# Fitting a minibinder to a Sphingomonadales acyltransferase

The surface covered by the binder lies mostly on a helical stretch near the N-terminus of the target, an acyltransferase from Sphingomonadales. The binder is a 70-residue helical miniprotein. However believable they look, all structures and binding effects here are computed, not measured.

Target sequence: MSMPTELSVPKRGLRQRLRYAFQKRFWGLDIDPSAYIALDAYIDRTNPRGIHIASDCYIAMGAIVLSHDMTRGIRPHTRIGKGAVIGARAVIMPGVTVGEYAHVMPGAVVLRDVPEGGRVAGNPAKILAEDS

Starting binder: SNEELEERIMALYEEALDLYAASSSRRLQYRFERMMDRYIEELPDEPPEEEAERLEEDIREMIALFRAAQ

Here is the predicted structure of the unmutated complex.
Amino acid sequence: MSMPTELSVPKRGLRQRLRYAFQKRFWGLDIDPSAYIALDAYIDRTNPRGIHIASDCYIAMGAIVLSHDMTRGIRPHTRIGKGAVIGARAVIMPGVTVGEYAHVMPGAVVLRDVPEGGRVAGNPAKILAEDS
Amino acid sequence: SNEELEERIMALYEEALDLYAASSSRRLQYRFERMMDRYIEELPDEPPEEEAERLEEDIREMIALFRAAQ
Repeated sequence: MSMPTELSVPKRGLRQRLRYAFQKRFWGLDIDPSAYIALDAYIDRTNPRGIHIASDCYIAMGAIVLSHDMTRGIRPHTRIGKGAVIGARAVIMPGVTVGEYAHVMPGAVVLRDVPEGGRVAGNPAKILAEDS
Repeated sequence: SNEELEERIMALYEEALDLYAASSSRRLQYRFERMMDRYIEELPDEPPEEEAERLEEDIREMIALFRAAQ
């Protein structure tokens, strides 16, 4: 909770260059360079055009983001919204949209869209009770 | 200069990524992933020259290991 970082104006140190090179090379072009994606996170390489990762996202170690068609005969588009946090070893199923600033808790298996600011946990993931 | 060192590291890193992608050794792939994850987590954006040189040496070692396993 101590970070949203919106400040990546084009100053790139060595650390950020290393991260970005891996992300760009293996995860397609529609990944905002401000996104942090752990090196061992799996971003679907079968349908990279279906992967859309917006600015300031955090995708933690061992997370899995899929965009490969299962049985529907289409190429779904999976979207991770601005500032969303994908927890360690969470799984985002093909075609899911994770809303801006949403928080997918570690280990969650997300089968359906997560609303903006939503918090989800579990397998299958369910929206955690909020202030109401 | 630090700029020359940084560019040299990036060139080696790109080579390591090619070898990583082509490798059939999951042990080496995992080792490379953990090494880089540790550096990315711990390295400051403007690292001291000595830490950058250590990273360069570690990347060169991984390149050699990947090539030997081909």

Each round mutates the template, meaning the best binder so far, and is judged against it. The starting binder has no reliably predicted position on the target.

## Round 1

Q: What follows from changing methionine 10 to glutamate and glutamate 14 to phenylalanine, both in helix 1?

A: Predicted affinity is lower. The pair moves a negative charge along the helix and adds an aromatic ring, but neither binder docks convincingly, so contacts cannot explain the drop.

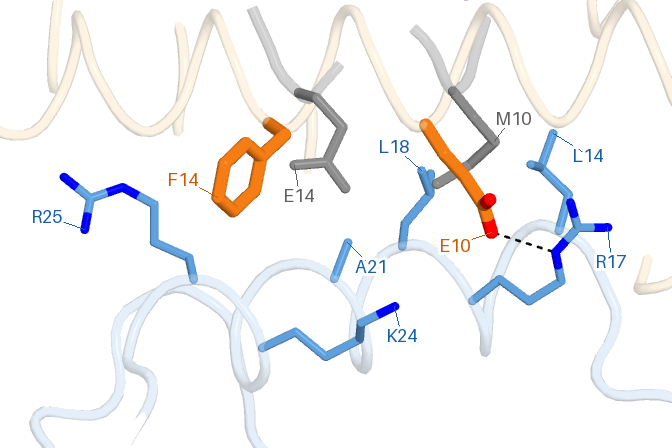
Methionine 10 to glutamate and glutamate 14 to phenylalanine near target Arg17, Leu18 and Arg25, with old side chains gray, new ones orange and target residues blue. Here and below, any dashes link polar atoms that lie close in one sampled model; the text counts only contacts that most of the models share.

## Round 2

Q: How does methionine 10 to tryptophan fare alongside aspartate 45 to isoleucine?

A: The pair is expected to hurt. Helix 1 gains bulk and the loop after helix 2 loses a hydrogen-bonding group, while the placement stays uncertain.

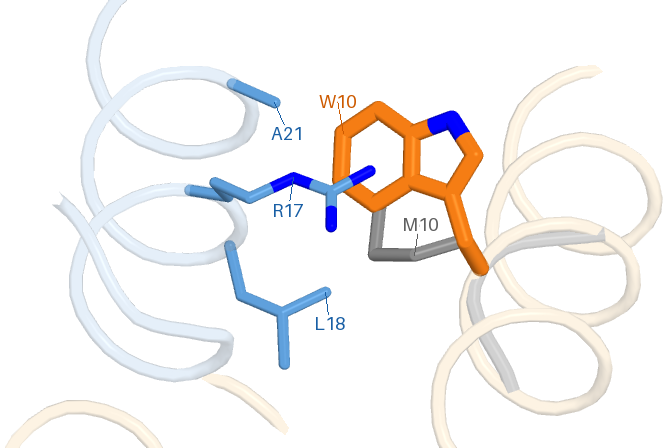
Methionine 10 to tryptophan near target Arg17, Leu18 and Ala21.

## Round 3

Q: What about aspartate 18 to glutamate in helix 1, with glutamate 41 to tyrosine in helix 2?

A: This variant comes out behind in the prediction. One acid grows longer and another becomes aromatic, with no dependable contacts to show which matters.

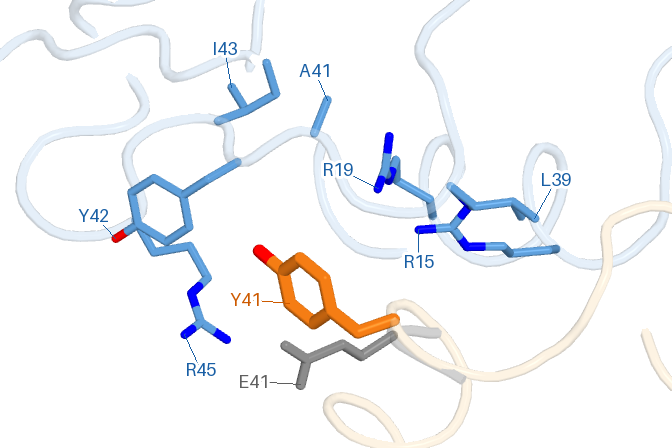
Glutamate 41 to tyrosine near target Arg15, Arg19 and Arg45.

## Round 4

Q: Helix 1 takes glutamate 6 to alanine, and helix 3 takes leucine 55 to isoleucine. What happens?

A: The mutations are predicted to be harmful. Isoleucine branches near the backbone and generally suits helices less than leucine, but without a trustworthy complex that explanation is a guess.

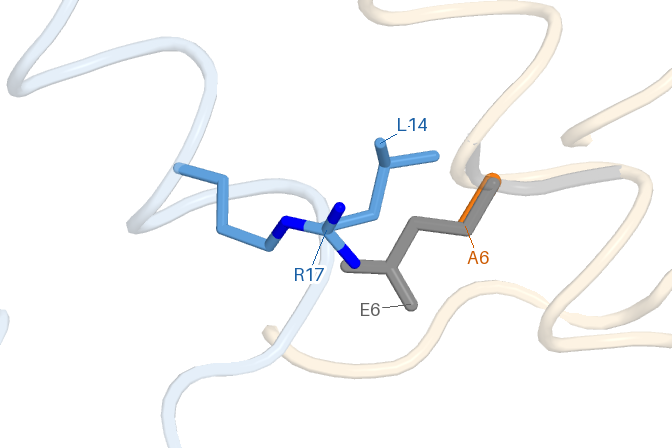
Glutamate 6 to alanine near target Leu14 and Arg17.

## Round 5

Q: And if leucine 55 to isoleucine accompanies isoleucine 9 to glutamine?

A: Predicted affinity is again lower. Helix 1 trades a hydrophobic side chain for a polar one, and docking remains unresolved. Binder Ile55 is common to this round and the previous one but is never tested alone.

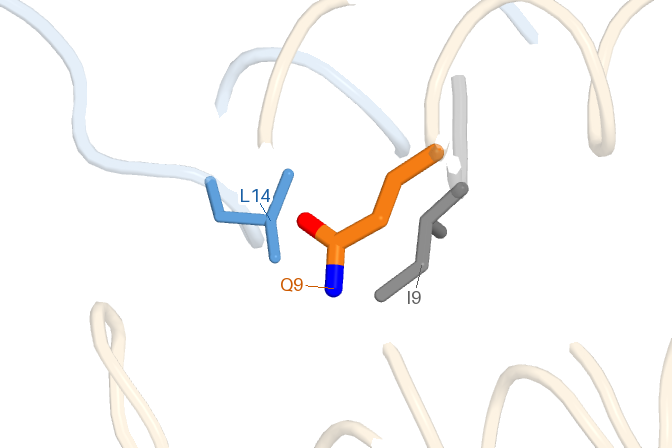
Isoleucine 9 to glutamine near target Leu14.

## Round 6

Q: What is the effect of glutamate 6 to lysine with glutamate 7 to aspartate?

A: They are expected to hurt. Making helix 1 less negative could be unfavorable near an arginine-rich surface, though no reliable pose supports that inference.

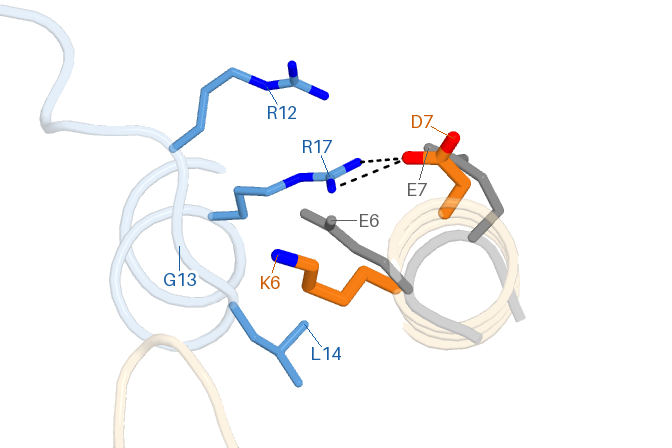
Glutamate 6 to lysine and glutamate 7 to aspartate near target Arg12, Leu14 and Arg17.

## Round 7

Q: How do glutamate 14 to glutamine and aspartate 45 to glutamate compare with the template?

A: The prediction is about level. Both mutations are conservative, and neither settles where the binder sits. The template stays.

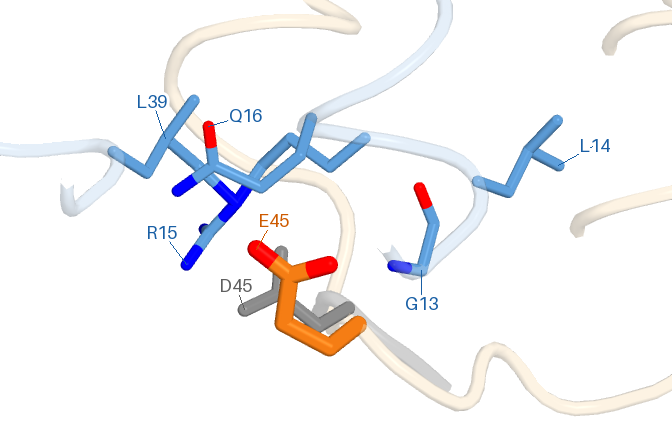
Aspartate 45 to glutamate near target Leu14, Arg15 and Gln16.

## Round 8

Q: What comes of aspartate 37 to isoleucine in helix 2, plus proline 44 to leucine in the following loop?

A: The combination is predicted to be harmful. It removes a charge and a backbone constraint, but the docking is too doubtful to blame either.

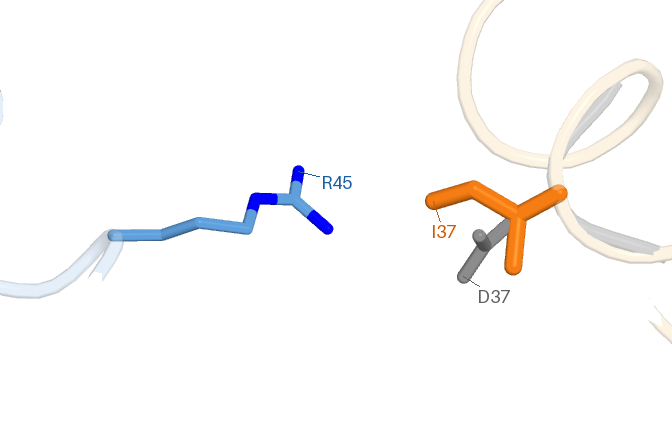
Aspartate 37 to isoleucine near target Arg45.

## Round 9

Q: Where does glutamate 6 to lysine with tyrosine 13 to lysine land?

A: It falls behind in the prediction. Helix 1 becomes more positive, so repulsion from target arginines is conceivable, although there are no credible contacts to check.

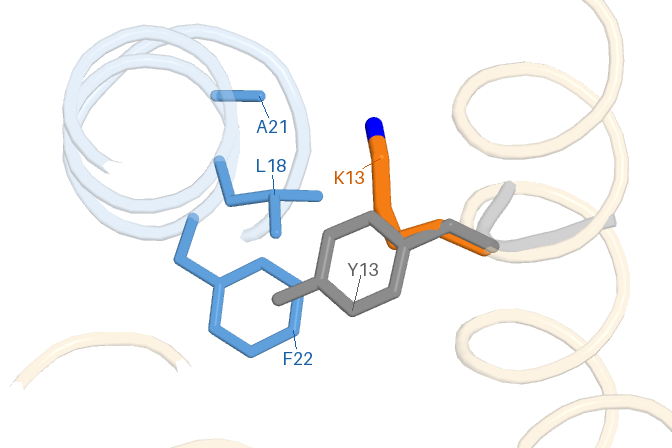
Tyrosine 13 to lysine near target Leu18, Ala21 and Phe22.

## Round 10

Q: What results from leucine 17 to isoleucine in helix 1 and glutamate 33 to alanine in helix 2?

A: Predicted affinity is essentially unchanged. A defined pose does emerge, with binder Ile17 against target Arg25 and binder Ala33 against target Phe26. It brings no clear advantage, so the starting binder remains the template.

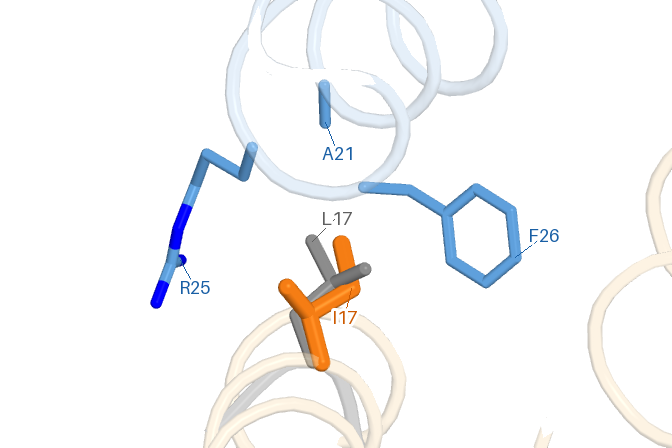
Leucine 17 to isoleucine near target Ala21, Arg25 and Phe26.

## Round 11

Q: How does helix 1 respond to glutamate 7 to tryptophan and leucine 17 to methionine?

A: The variant is inferior in the prediction. An acid gives way to a large ring and a branched side chain to a flexible one. Like the template, it lacks a firm placement, leaving the cause open.

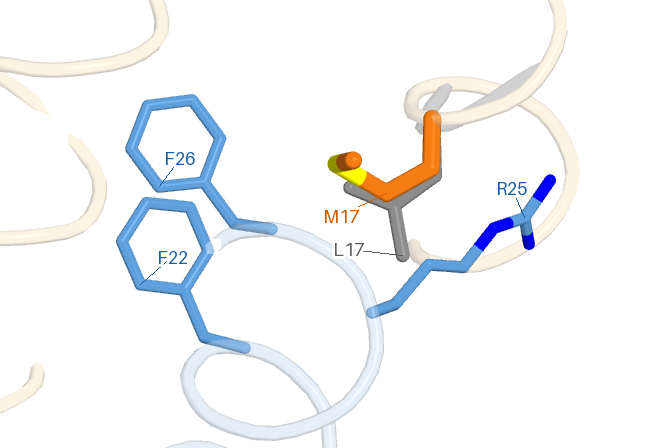
Leucine 17 to methionine near target Phe22, Arg25 and Phe26.

## Round 12

Q: What happens with tyrosine 13 to threonine and tyrosine 20 to alanine, both in helix 1?

A: Predicted affinity is much higher, and this becomes the template. The previously unplaced binder now docks with confidence: its Thr13 rests on target Leu18, and its Ala20 just grazes target Phe26.

The new side chains make modest contacts, so the gain may come from removing bulk and letting the helices lie close together. Neither mutation is tested alone, so the credit belongs to the pair.

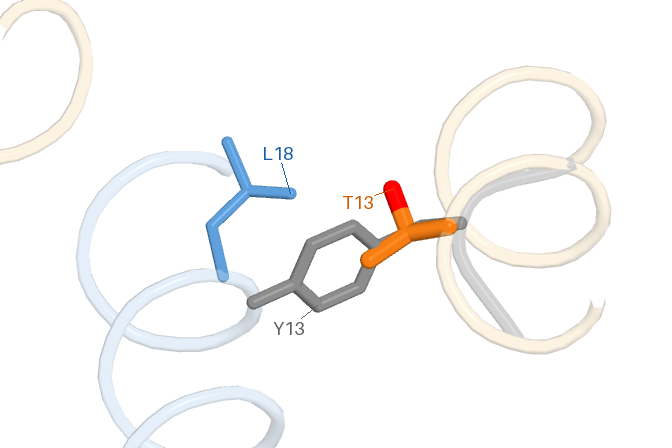
Tyrosine 13 to threonine beside target Leu18.

## Round 13

Q: On this template, what do leucine 17 to isoleucine and glutamate 33 to alanine do?

A: They are predicted to be harmless, with no real gain, and are not kept. Binder Ile17 retains leucine's contacts with target Ala21, Arg25 and Phe26 but loses Phe22. Binder Ala33 keeps only target Phe26, giving up Phe22, Trp27 and a salt bridge to Arg45.

Binder Phe32 also leaves target Phe22, while binder Glu14 and Asp45 gain packing on target Arg25 and Arg15, respectively. These gains may offset the losses, or the lost contacts may contribute little.

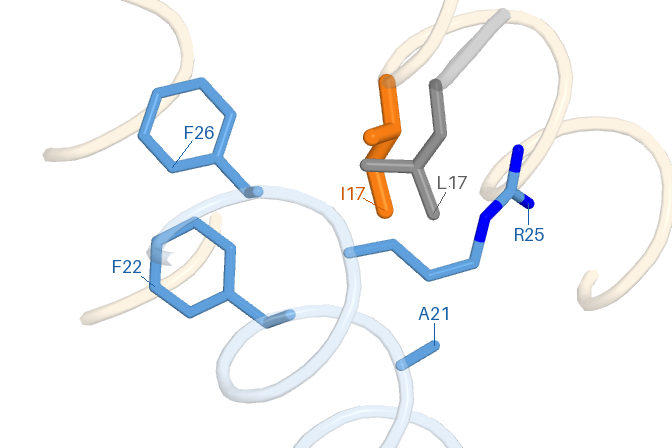
Leucine 17 to isoleucine among target Ala21, Phe22, Arg25 and Phe26.

## Round 14

Q: What is the outcome of glutamate 14 to tyrosine with leucine 43 to phenylalanine?

A: The prediction barely moves, and the template stands. Binder position 14 exchanges a salt bridge to target Arg25 for packing on Ala21 and Arg25. In the loop, binder Phe43 preserves the backbone hydrogen bond to target Arg15 but loses leucine's contact with target Leu14. A gain and a loss may be cancelling.

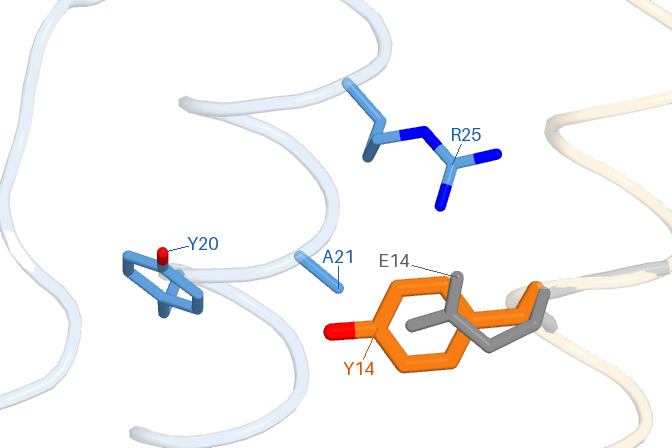
Glutamate 14 to tyrosine near target Tyr20, Ala21 and Arg25.

## Round 15

Q: What if glutamate 14 to tyrosine is paired with isoleucine 40 to leucine in helix 2?

A: This pair comes out ahead in the prediction, and both mutations enter the template. Binder Tyr14 again replaces the salt bridge with packing on target Ala21 and Arg25, plausibly because a ring lies well along an arginine.

Binder Leu40 keeps the backbone hydrogen bond to target Arg15 and the packing on Leu18 and Arg19, but touches Trp27 instead of Phe22. Binder Glu41 loses its backbone bond to target Arg15. Leucine may fit this hydrophobic patch better, though its share of the gain is not isolated.

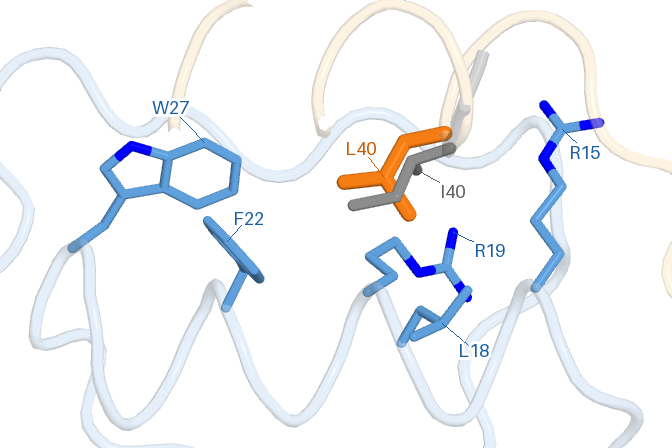
Isoleucine 40 to leucine among target Arg15, Leu18, Arg19, Phe22 and Trp27.

## Round 16

Q: How do glutamine 29 to arginine and glutamate 41 to arginine fare in helix 2?

A: Predicted affinity holds steady, so neither is adopted. Binder position 29 only brushes target Phe26 before and after. Binder position 41 goes from faint contact with target Arg15 to a backbone hydrogen bond. Both side chains seem peripheral, which may be why positive charge is tolerated.

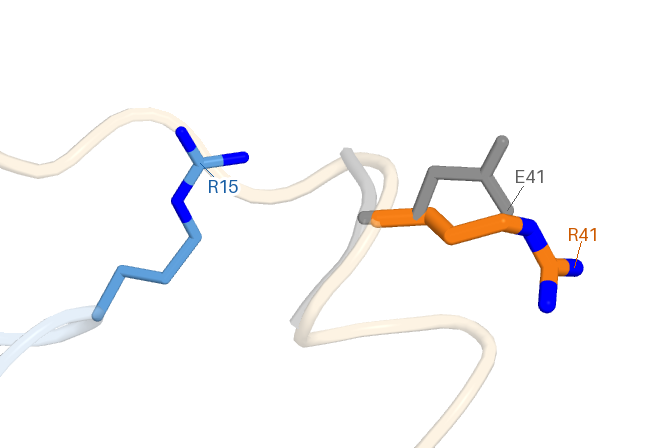
Glutamate 41 to arginine beside target Arg15.

## Round 17

Q: What follows from methionine 10 to tyrosine and leucine 40 to glutamine?

A: They are expected to hurt and are discarded. Binder Met10 lies against target Leu14, Arg17 and Leu18, whereas tyrosine reaches only Arg17. Binder Gln40 keeps its contacts with target Arg15 and Arg19 and adds a hydrogen bond to the Arg15 backbone, but loses Leu18 and Trp27.

Binder Ile9 picks up target Leu18, yet binder Glu33 loses its hydrogen bond to target Trp27 and binder Leu43 slips off target Leu14. The new polar bond apparently cannot repay the lost hydrophobic packing.

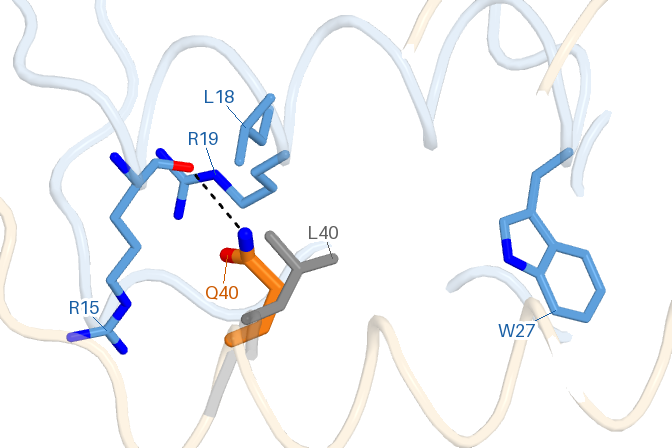
Leucine 40 to glutamine among target Arg15, Leu18, Arg19 and Trp27.

## Round 18

Q: What do leucine 40 to methionine and aspartate 45 to asparagine bring?

A: The variant roughly ties in the prediction and is not carried forward. Binder Met40 preserves leucine's contacts and adds target Phe22, while binder Asp37 gains target Trp27.

In the loop, binder Asn45 still packs on target Gly13 and Leu39 and bonds to the backbone of Arg15 and Gln16. It loses aspartate's side-chain bond to the target Leu14 backbone, keeping the backbone-to-backbone one, and engages target Gln16 further. Similar chemistry at both positions probably explains the tie.

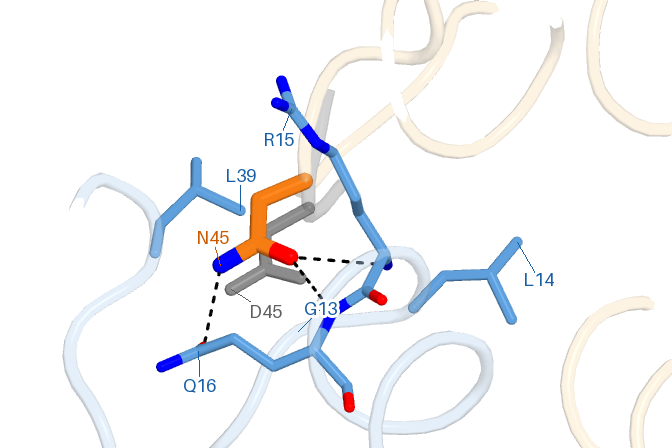
Aspartate 45 to asparagine among target Gly13, Leu14, Arg15, Gln16 and Leu39.

## Round 19

Q: What is the effect of alanine 20 to serine with phenylalanine 32 to leucine?

A: The pair is predicted to be neutral, leaving the template in place. Binder Ser20 skims target Phe26 as alanine does. In helix 2, binder Leu32 covers target Phe22 and Phe26 as phenylalanine does, and binder Thr13 gains target Phe22. Position 32 appears not to require an aromatic ring.

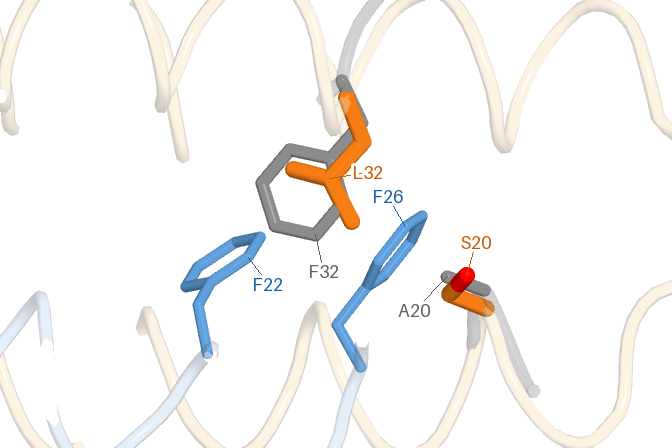
Phenylalanine 32 to leucine and alanine 20 to serine near target Phe22 and Phe26.

## The best design

The design from round 15 is best overall, with much higher predicted affinity than the start and a confidently modelled interface. It carries tyrosine 13 to threonine, glutamate 14 to tyrosine, tyrosine 20 to alanine and isoleucine 40 to leucine.

Final binder: SNEELEERIMALTYEALDLAAASSSRRLQYRFERMMDRYLEELPDEPPEEEAERLEEDIREMIALFRAAQ

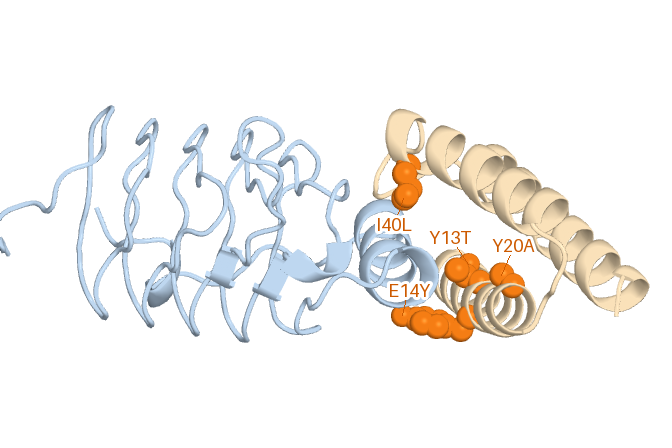
The final complex, with the target pale blue, the binder pale orange and side chains that differ from the start as orange spheres.

## What this target wants

The predictions favor hydrophobic cover for target Leu14, Leu18, Phe22, Phe26 and Trp27. Binder Ile9, Met10, Leu17, Phe32, Met36, Leu40, Leu43 and Pro47 supply much of it. Small residues at binder positions 13 and 20 are favored together, as is Tyr14 paired with Leu40. In the pairs tested, methionine at 40 and leucine at 32 are tolerated.

Around this patch, binder Glu7 forms a modelled salt bridge with target Arg17, binder Asp18 with target Arg25, and binder Glu33 and Asp37 with target Arg45, though Glu33 appears replaceable. Binder position 45 suits aspartate or asparagine, which can hydrogen-bond to the target backbone around Arg15 and Gln16.

The predictions argue against keeping both tyrosines at binder positions 13 and 20, and against combining tyrosine at 10 with polar glutamine at 40, which gives up packing on the target's hydrophobic patch.